The target is a DUF4156 domain-containing protein from a Burkholderiaceae bacterium, and the sequence used here may be a single domain of it. Its binding site brings together a short strand and the loop leading into it, a helical patch of hydrophobic and charged residues, and the C-terminal end of the chain.

Target sequence: MKKPTKLLLGLMCATPLVASAVTHYTVAHTRIHGQDVIIFPVSGKMKAVPSSDKEALVRGLTRCANSAGLSGRAVIAWPNHNGTVGAYGPKKVIPHFETINMNWVTQRVNKKLACD

The binder is a 126-residue nanobody that starts as: DVQLVESGGGLVQAGGSLRVSCAASGRTDYLNDMGWFRQAPGKEREFVAAINLSSGSTYYADSVKGRFTISRDSAKNTVYLQMNSLKPEDTAVYYCAAAIPVGDGVPIREKDYNYWGQGTQVTVSS

Backbone model:
């Protein structure tokens, strides 16, 4: 049965693990209430992260996005169990996230960046 | 708060083996990855190995592939680095690190990690 040879060679040669070796971010760069924001969609696990650690993370992500040429401040956004959106970032924009679902965020994803 | 404590460092002859451990304590249920870095005297800290805590997927720096194995105890918040065929060039302080789930891909840079241990010394004699 020499016909299935593509199964072994093609699949082994096409593993994507090498392509995932570099951390990168897929973000929504947009404007909310007159404020430029860079929205980082994140795992729902983020809900359990302490606020002080969320604050440090957002500061680092802001520096990362700004160094890549994106104006504004970072917001991390995550799905809550009940379908609402949790968010952490500038106080001015947080009320907006209380009115949306994650689909609003994913529809606005428009940039991919890596930070060194 | 997450705390990481390394143990198991020491002196070993070239060609020997050593296992270092990292115990994570505190709120660890949101951690995504754990890994090992090392810093030799006068050098920058460099990536050694990482493991995804959900999938068990592993990744290694080229300099240690085939000699080092990262693993975890699924019943404990402990990650291990088994170091075999040790060389004097492996002499370094080994640091445990842990990452929150923010970016995509394997976290191989210092900046990808949010929590750090104090390090454990590994010395490989000629």
């Amino acid at each position: 049965m020499k016909k299935p040879t593509k199964l072994l060679l093609g699949l082994m040669c096409a593993t994507p693990l090498v392509a995932s070796a570099v951390t990168h971010y897929t973000v929504a760069h947009t404007r909310i209430h007159g404020q430029d924001v860079i929205i980082f969609p994140v795992s729902g696990k983020m809900k359990a992260v302490p606020s002080s650690d969320k604050e440090a993370l957002v500061r680092g992500l802001t520096r990362c996005a700004n160094s890549a040429g994106l104006s504004g401040r970072a917001v991390i956004a995550w799905p809550n169990h009940n379908g609402t959106v949790g968010a952490y970032g500038p106080k001015k924009v947080i009320p907006h996230f209380e009115t949306i679902n994650m689909n609003w965020v994913t529809q606005r994803v428009n940039k991919k960046l890596a930070c060194d | 708060d997450v705390q990481l404590v390394e143990s198991g460092g020491g002196l070993v002859q070239a060609g020997g083996s050593l296992r270092v451990s990292c115990a994570a304590s505190g709120r660890t249920d949101y951690l995504n990855d754990m890994g090992w870095f090392r810093q030799a005297p006068g050098k920058e800290r460099e990536f050694v190995a990482a493991i995804n805590l959900s999938s068990g997927s592993t990744y290694y720096a080229d300099s240690v592939k085939g000699r080092f194995t990262i693993s975890r105890d699924s019943a404990k918040n402990t990650v291990y680095l088994q170091m075999n065929s040790l060389k004097p060039e492996d002499t370094a302080v080994y640091y445990c690190a842990a990452a929150i789930p923010v970016g995509d891909g394997v976290p191989i840079r210092e900046k990808d990690y949010n929590y750090w241990g104090q390090g454990t010394q590994v010395t490989v004699s000629s």

All structures and binding outcomes here are computed predictions, with no affinity measurements behind them. Numbering is sequential along each chain and follows no antibody scheme.

At the start, the nanobody's CDR3 loop supplies most of the interface. Its V102 sits among target Y25, V42, L57 and L61, while nearby residues hydrogen bond to target T23 and H24. From CDR1, Y30 lies against the helical patch. Each round makes substitutions in the best design so far, called the baseline, and is judged against it.

Round 1 pairs Y59E in CDR2 with V106P in CDR3. Both original residues touch target A21, and the V106 backbone hydrogen bonds to target T23. The variant is predicted to bind much more weakly and is dropped. No reliable bound arrangement emerges. Proline lacks a backbone NH and restricts the loop's shape, which could disrupt the T23 bond, but the new charge at 59 may also contribute.

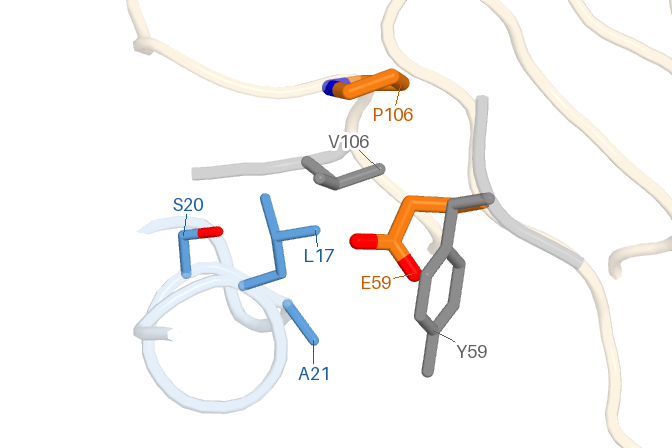
V106P and Y59E laid onto the baseline pose near target L17, S20 and A21, with old side chains gray, new ones orange and target residues blue. These views use one predicted model apiece and draw its polar contacts as dashes; the description keeps to bonds found in a majority of the models.

Round 2 makes D104N and G105L in CDR3. D104 rests against target H24 and pairs with its backbone, while G105 grazes target S20, V22 and T23. This design is expected to be a much weaker binder, so the baseline stands. Its placement on the target is uncertain. Leucine may crowd a turn that glycine makes easily, though the lost charge cannot be ruled out.

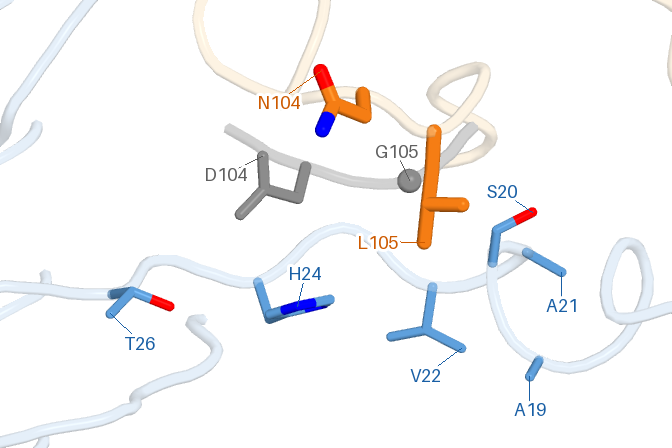
D104N and G105L superimposed on the baseline pose, beside target S20, V22 and H24.

In round 3, D29F replaces a CDR1 aspartate that only brushes target K45 and A48. Predicted binding is essentially unchanged, and D29 stays. The phenylalanine does settle against A48, but a small contact at the rim apparently adds little.

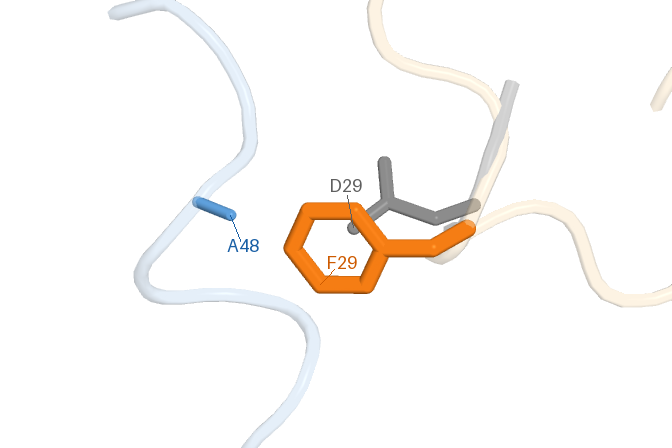
D29F next to target A48.

Round 4 combines V106I and P107Q in CDR3. V106 contacts target A21 and bonds to target T23, which P107 lightly touches. The pair is predicted to bind more weakly and is set aside. Q107 gains a hydrogen bond to T23, but I106 loses both valine interactions, and binder D104 no longer rests on target H24. The new bond seems too little to repay a poorer fit along the loop.

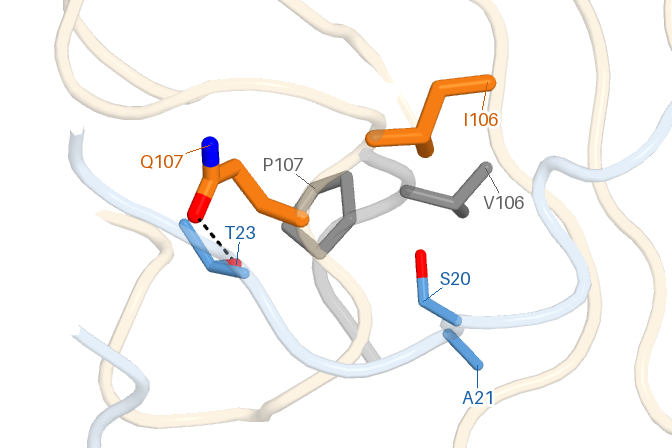
V106I and P107Q with target S20, A21 and T23.

Round 5 tests Y30T in CDR1 and S54T in CDR2. Y30 lies across target K45, A48, V49 and P50, whereas S54 just reaches K45. A much weaker binder is expected, and neither substitution is kept. The model finds no dependable pose. Threonine is probably too small to cover the ring's patch, although this round cannot separate the two changes.

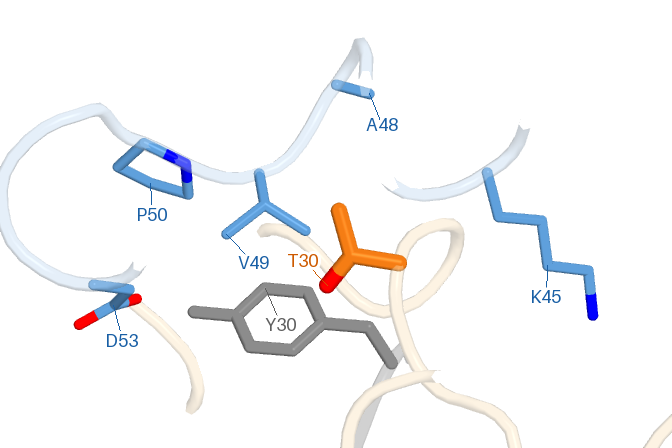
Y30T beside target K45, A48, V49 and P50.

Round 6 changes that same tyrosine on the helical patch alone, with Y30L. The variant is predicted to bind much more weakly, so Y30 remains. It too cannot be placed with confidence. Hydrophobicity by itself appears insufficient here, perhaps because leucine lacks tyrosine's flat face, reach and hydroxyl.

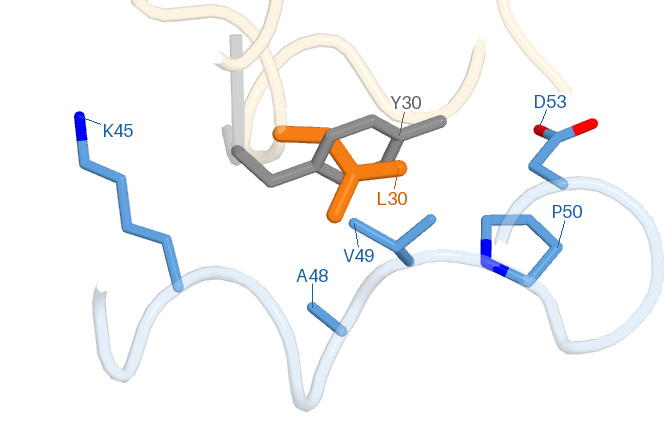
Y30L overlaid on the baseline pose at target K45, A48, V49 and P50.

Round 7 introduces D104E, lengthening the CDR3 residue that lies against target H24 and pairs with its backbone. This design is predicted to bind more tightly and becomes the baseline. Glutamate keeps those contacts and adds a hydrogen bond to H24, while binder R27 comes to rest on target A48. The extra methylene probably lets the same acidic group reach the histidine without disturbing the backbone pairing.

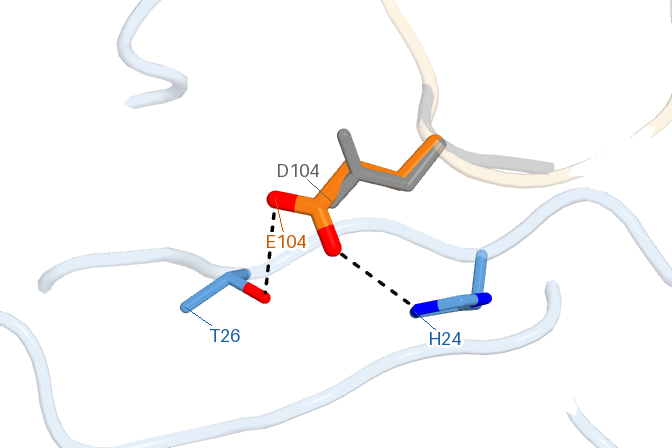
D104E with target H24 and T26.

Next door, round 8 makes G105E, where glycine skims target S20, V22 and H24. The result is expected to be a weaker binder and is discarded. E105 bonds to the H24 backbone and binder R109 gains contacts, yet binder R27, Y30 and Y59 lose their packing against target A48, K45 and A21, respectively. Making room for a side chain here may shift the whole nanobody.

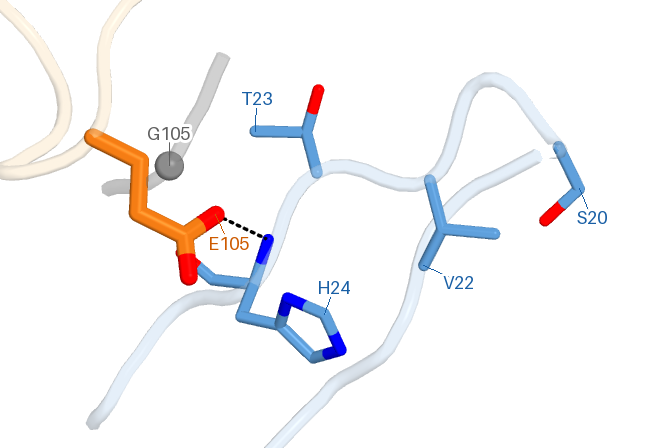
G105E among target S20, V22, T23 and H24.

Round 9 brings Y59M in CDR2 and R109M in CDR3. Y59 leans on target A21, and in this baseline R109 only grazes target V22, T23, C115 and D116. Binding is predicted to be weaker, leaving the baseline in place. M109 meets V22, but M59 has no lasting contact, and the added bond from binder E104 to target H24 disappears. Losing either the ring or a positive charge near D116 could be responsible.

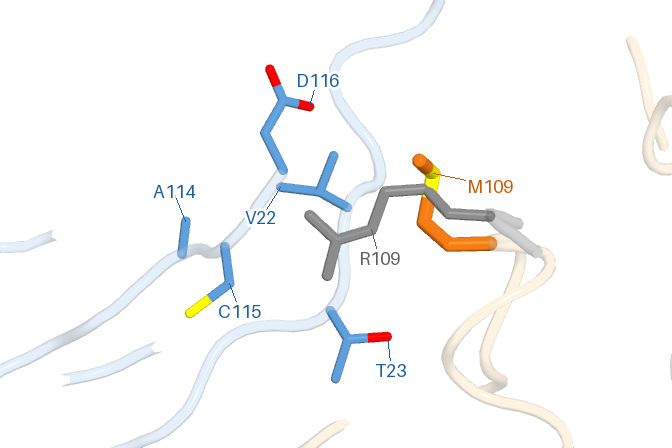
R109M near target V22, T23, C115 and D116.

Round 10 applies D112A and Y115K in CDR3. D112 hydrogen bonds to target T23, and Y115 both touches and hydrogen bonds to target D53. The variant is expected to be a much weaker binder and goes no further. No trustworthy pose is found. Lysine could in principle pair with D53, but it cannot mimic a rigid ring, and alanine's side chain cannot bond to T23.

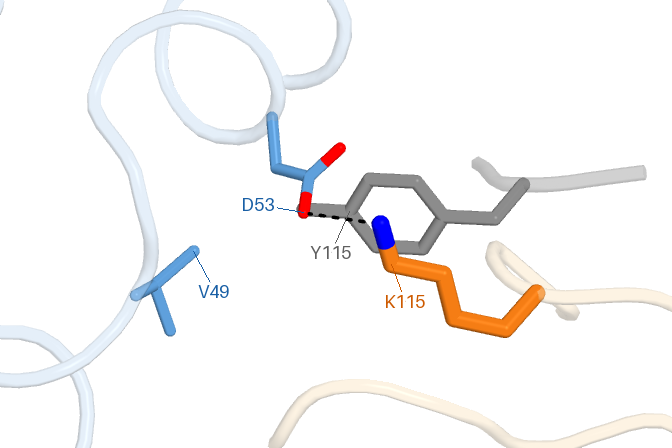
Y115K with target V49 and D53.

Round 11 joins Y30L in CDR1 to I100R in CDR3. Y30 covers target K45, A48, V49 and P50, and I100 sits against target V49 and L57. This combination is predicted to bind much more weakly and is rejected. Its binding geometry is unresolved. Arginine seems ill suited to that hydrophobic spot, but Y30L was already damaging alone, so the cost of I100R is unknown.

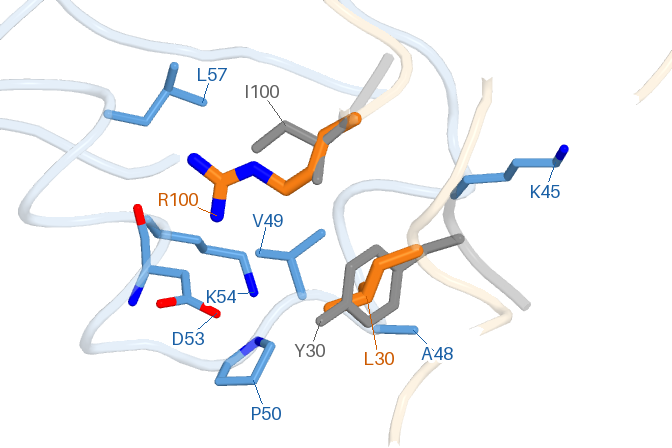
Y30L and I100R laid onto the baseline pose around target K45, V49, P50 and L57.

In round 12, Y115H alone alters the CDR3 tyrosine bonded to target D53. The prediction is for a much weaker binder, and tyrosine is retained. Histidine scarcely reaches D53, and contacts loosen elsewhere, including that of binder V102 with target L61. Tyrosine's longer reach and hydroxyl likely hold this edge in place, helping the rest of the interface to seat.

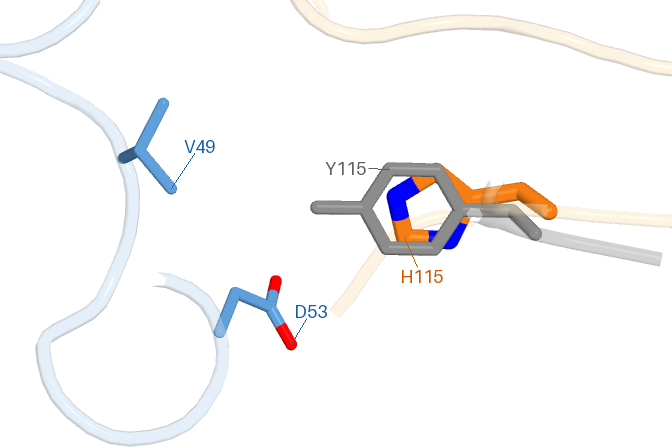
Y115H beside target V49 and D53.

Round 13 makes S54D in CDR2 and I108T in CDR3. Both original residues make only glancing contact, S54 with target K45 and I108 with target A21 and V22. The design is expected to be a stronger binder, and both substitutions enter the baseline. D54 forms a salt bridge with K45 and T108 hydrogen bonds to the A21 backbone, though binder V106 slips off A21. Each gives a nearby polar group a partner, so either or both could explain the gain.

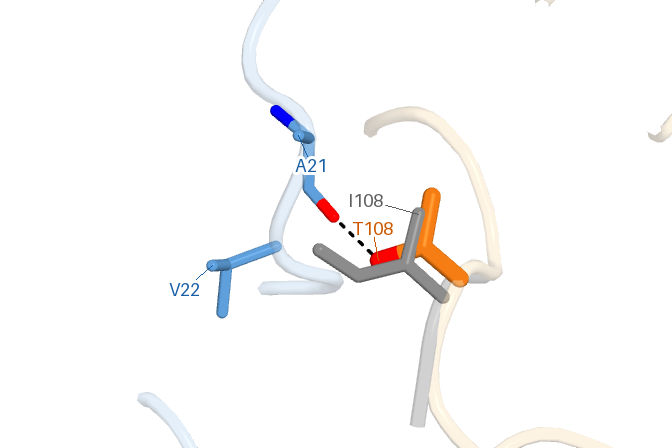
I108T next to target A21 and V22.

Round 14 tries I100L and E110P in CDR3. I100 now nestles against target M46 and V49, while E110 has no persistent target contact. The variant is predicted to bind more tightly and takes over as the baseline. L100 keeps the same partners, P110 stays off the target, and binder P101 gains contact with M46, while some hydrogen bonds elsewhere are lost. The contacts do not clearly explain the gain; a better leucine fit or a loop stiffened by proline is plausible.

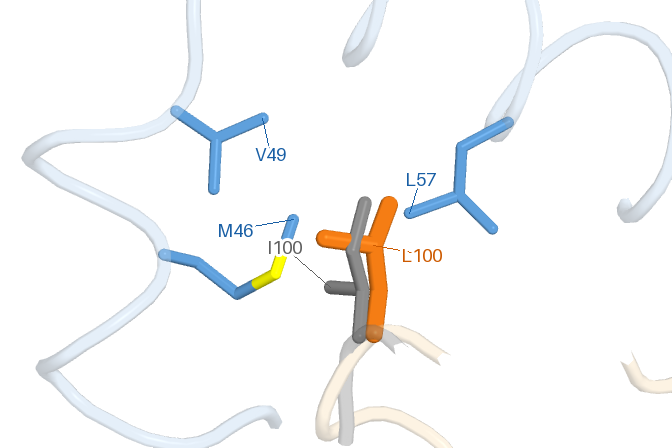
I100L with target M46, V49 and L57.

Round 15 places V106Y and R109Y in CDR3. V106 touches target A21 and bonds to target T23, and R109 hydrogen bonds to the backbone of target C115. A weaker binder is expected, so neither is adopted. Y106 still has a backbone bond to T23 but leaves A21, and Y109 trades the C115 bond for packing against target V22. The bulky rings apparently fail to replace what they remove.

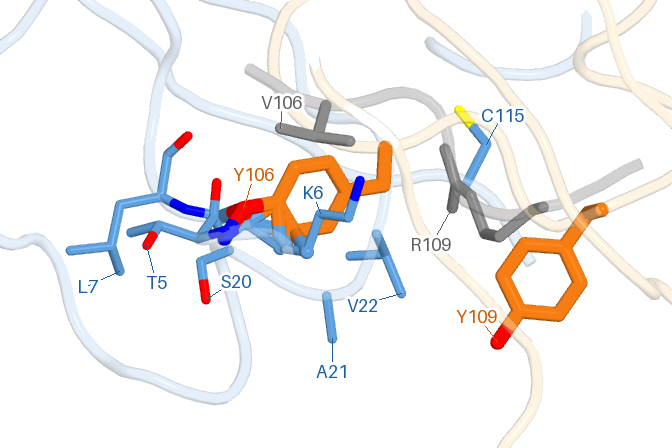
V106Y and R109Y near target S20, A21, V22 and C115.

Round 16 couples the reversal E104D with P107Y in CDR3. E104 holds target H24 through both backbone and side chain, and P107 brushes target T23. The design is predicted to bind about as tightly as the baseline, which is kept. D104 gives up the side-chain bond, while Y107 lies against T23 and binder R109 and K111 gain contacts. These changes may cancel out.

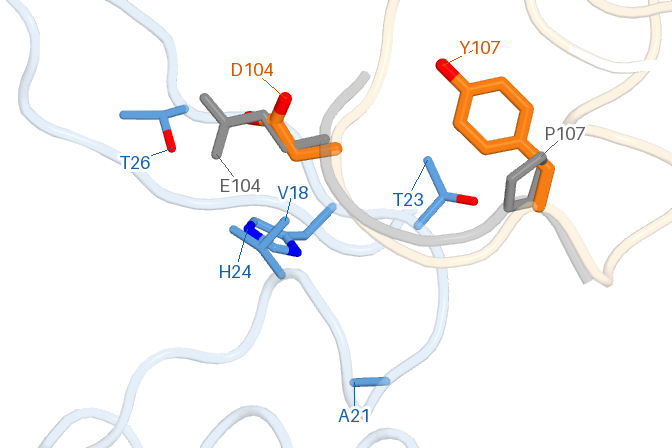
E104D and P107Y with target A21, T23, H24 and T26.

Round 17 again shortens the partner of target H24 with E104D, now alongside D29S in CDR1, where aspartate grazes target K45. Expected binding is about level, and the baseline carries on. S29 remains marginal, and D104 keeps the backbone pairing without the extra bond. Glutamate's advantage may be smaller in this background, or D29S may offset its loss.

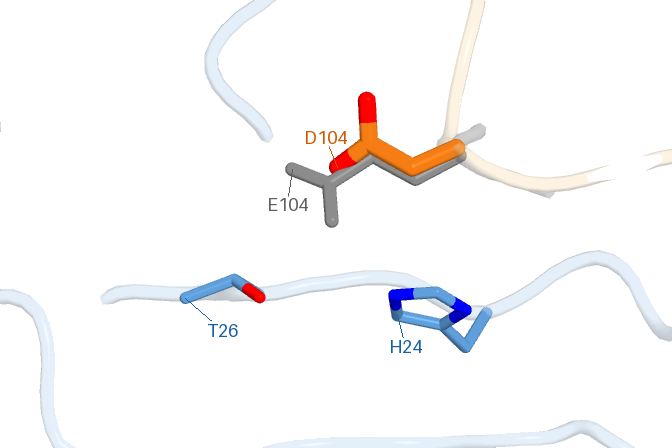
E104D beside target H24 and T26.

Round 18 makes Y30F and L31A in CDR1. Y30 spans target K45, A48, V49 and P50, and L31 lightly touches K45. The variant is predicted to bind much more weakly and is not kept. Phenylalanine retains the same partners and alanine still grazes K45, so the contacts leave the drop unexplained. The tyrosine hydroxyl may matter, or L31 may support the loop's shape.

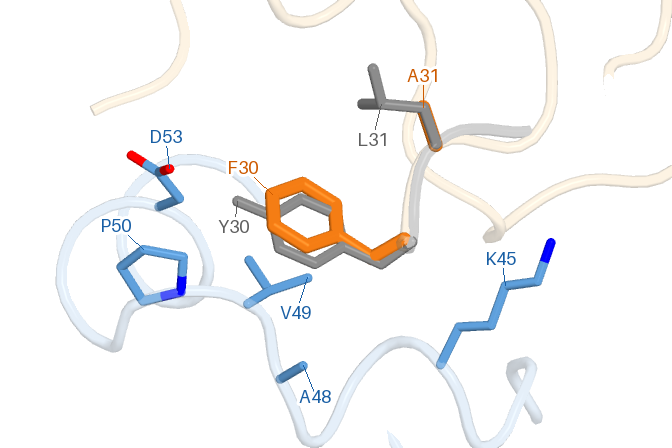
Y30F and L31A at target K45, A48, V49 and P50.

The best design overall comes from round 14. It carries S54D, I100L, D104E, I108T and E110P, and is predicted to bind much more tightly than the starting nanobody, with a confidently modelled interface.

Final sequence: DVQLVESGGGLVQAGGSLRVSCAASGRTDYLNDMGWFRQAPGKEREFVAAINLDSGSTYYADSVKGRFTISRDSAKNTVYLQMNSLKPEDTAVYYCAAALPVGEGVPTRPKDYNYWGQGTQVTVSS

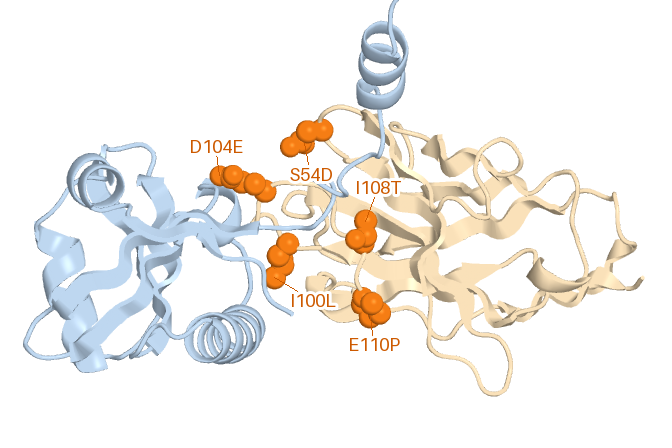
The whole final complex, with the target pale blue, the binder pale orange and side chains that differ from the start as orange spheres.

Against this target, the predictions favor a hydrophobic CDR3 center flanked by tyrosines. Binder L100, P101 and V102 cover the surface around target Y25, M46, V49, L57 and L61, although P101 and V102 are never varied. Binder Y30 lies across target K45, A48, V49 and P50, and binder Y115 bonds to target D53. Single substitutions at either tyrosine sharply weaken predicted binding.

Around that center, the predictions favor modest changes that supply polar partners while preserving the backbone bonds to target T23 and H24. On the binder, this means an acid at 104, with glutamate preferred in the one direct comparison, glycine at 105, valine at 106, and arginine at 109 toward the target's C-terminus. Binder D54, facing target K45, is favored together with T108, and L100 together with P110, though neither pair is tested apart.

They disfavor replacing either flanking tyrosine, and variants that put proline or added bulk at binder positions 105 and 106 fare poorly. A new contact is best judged by what the rest of the interface gives up to make it.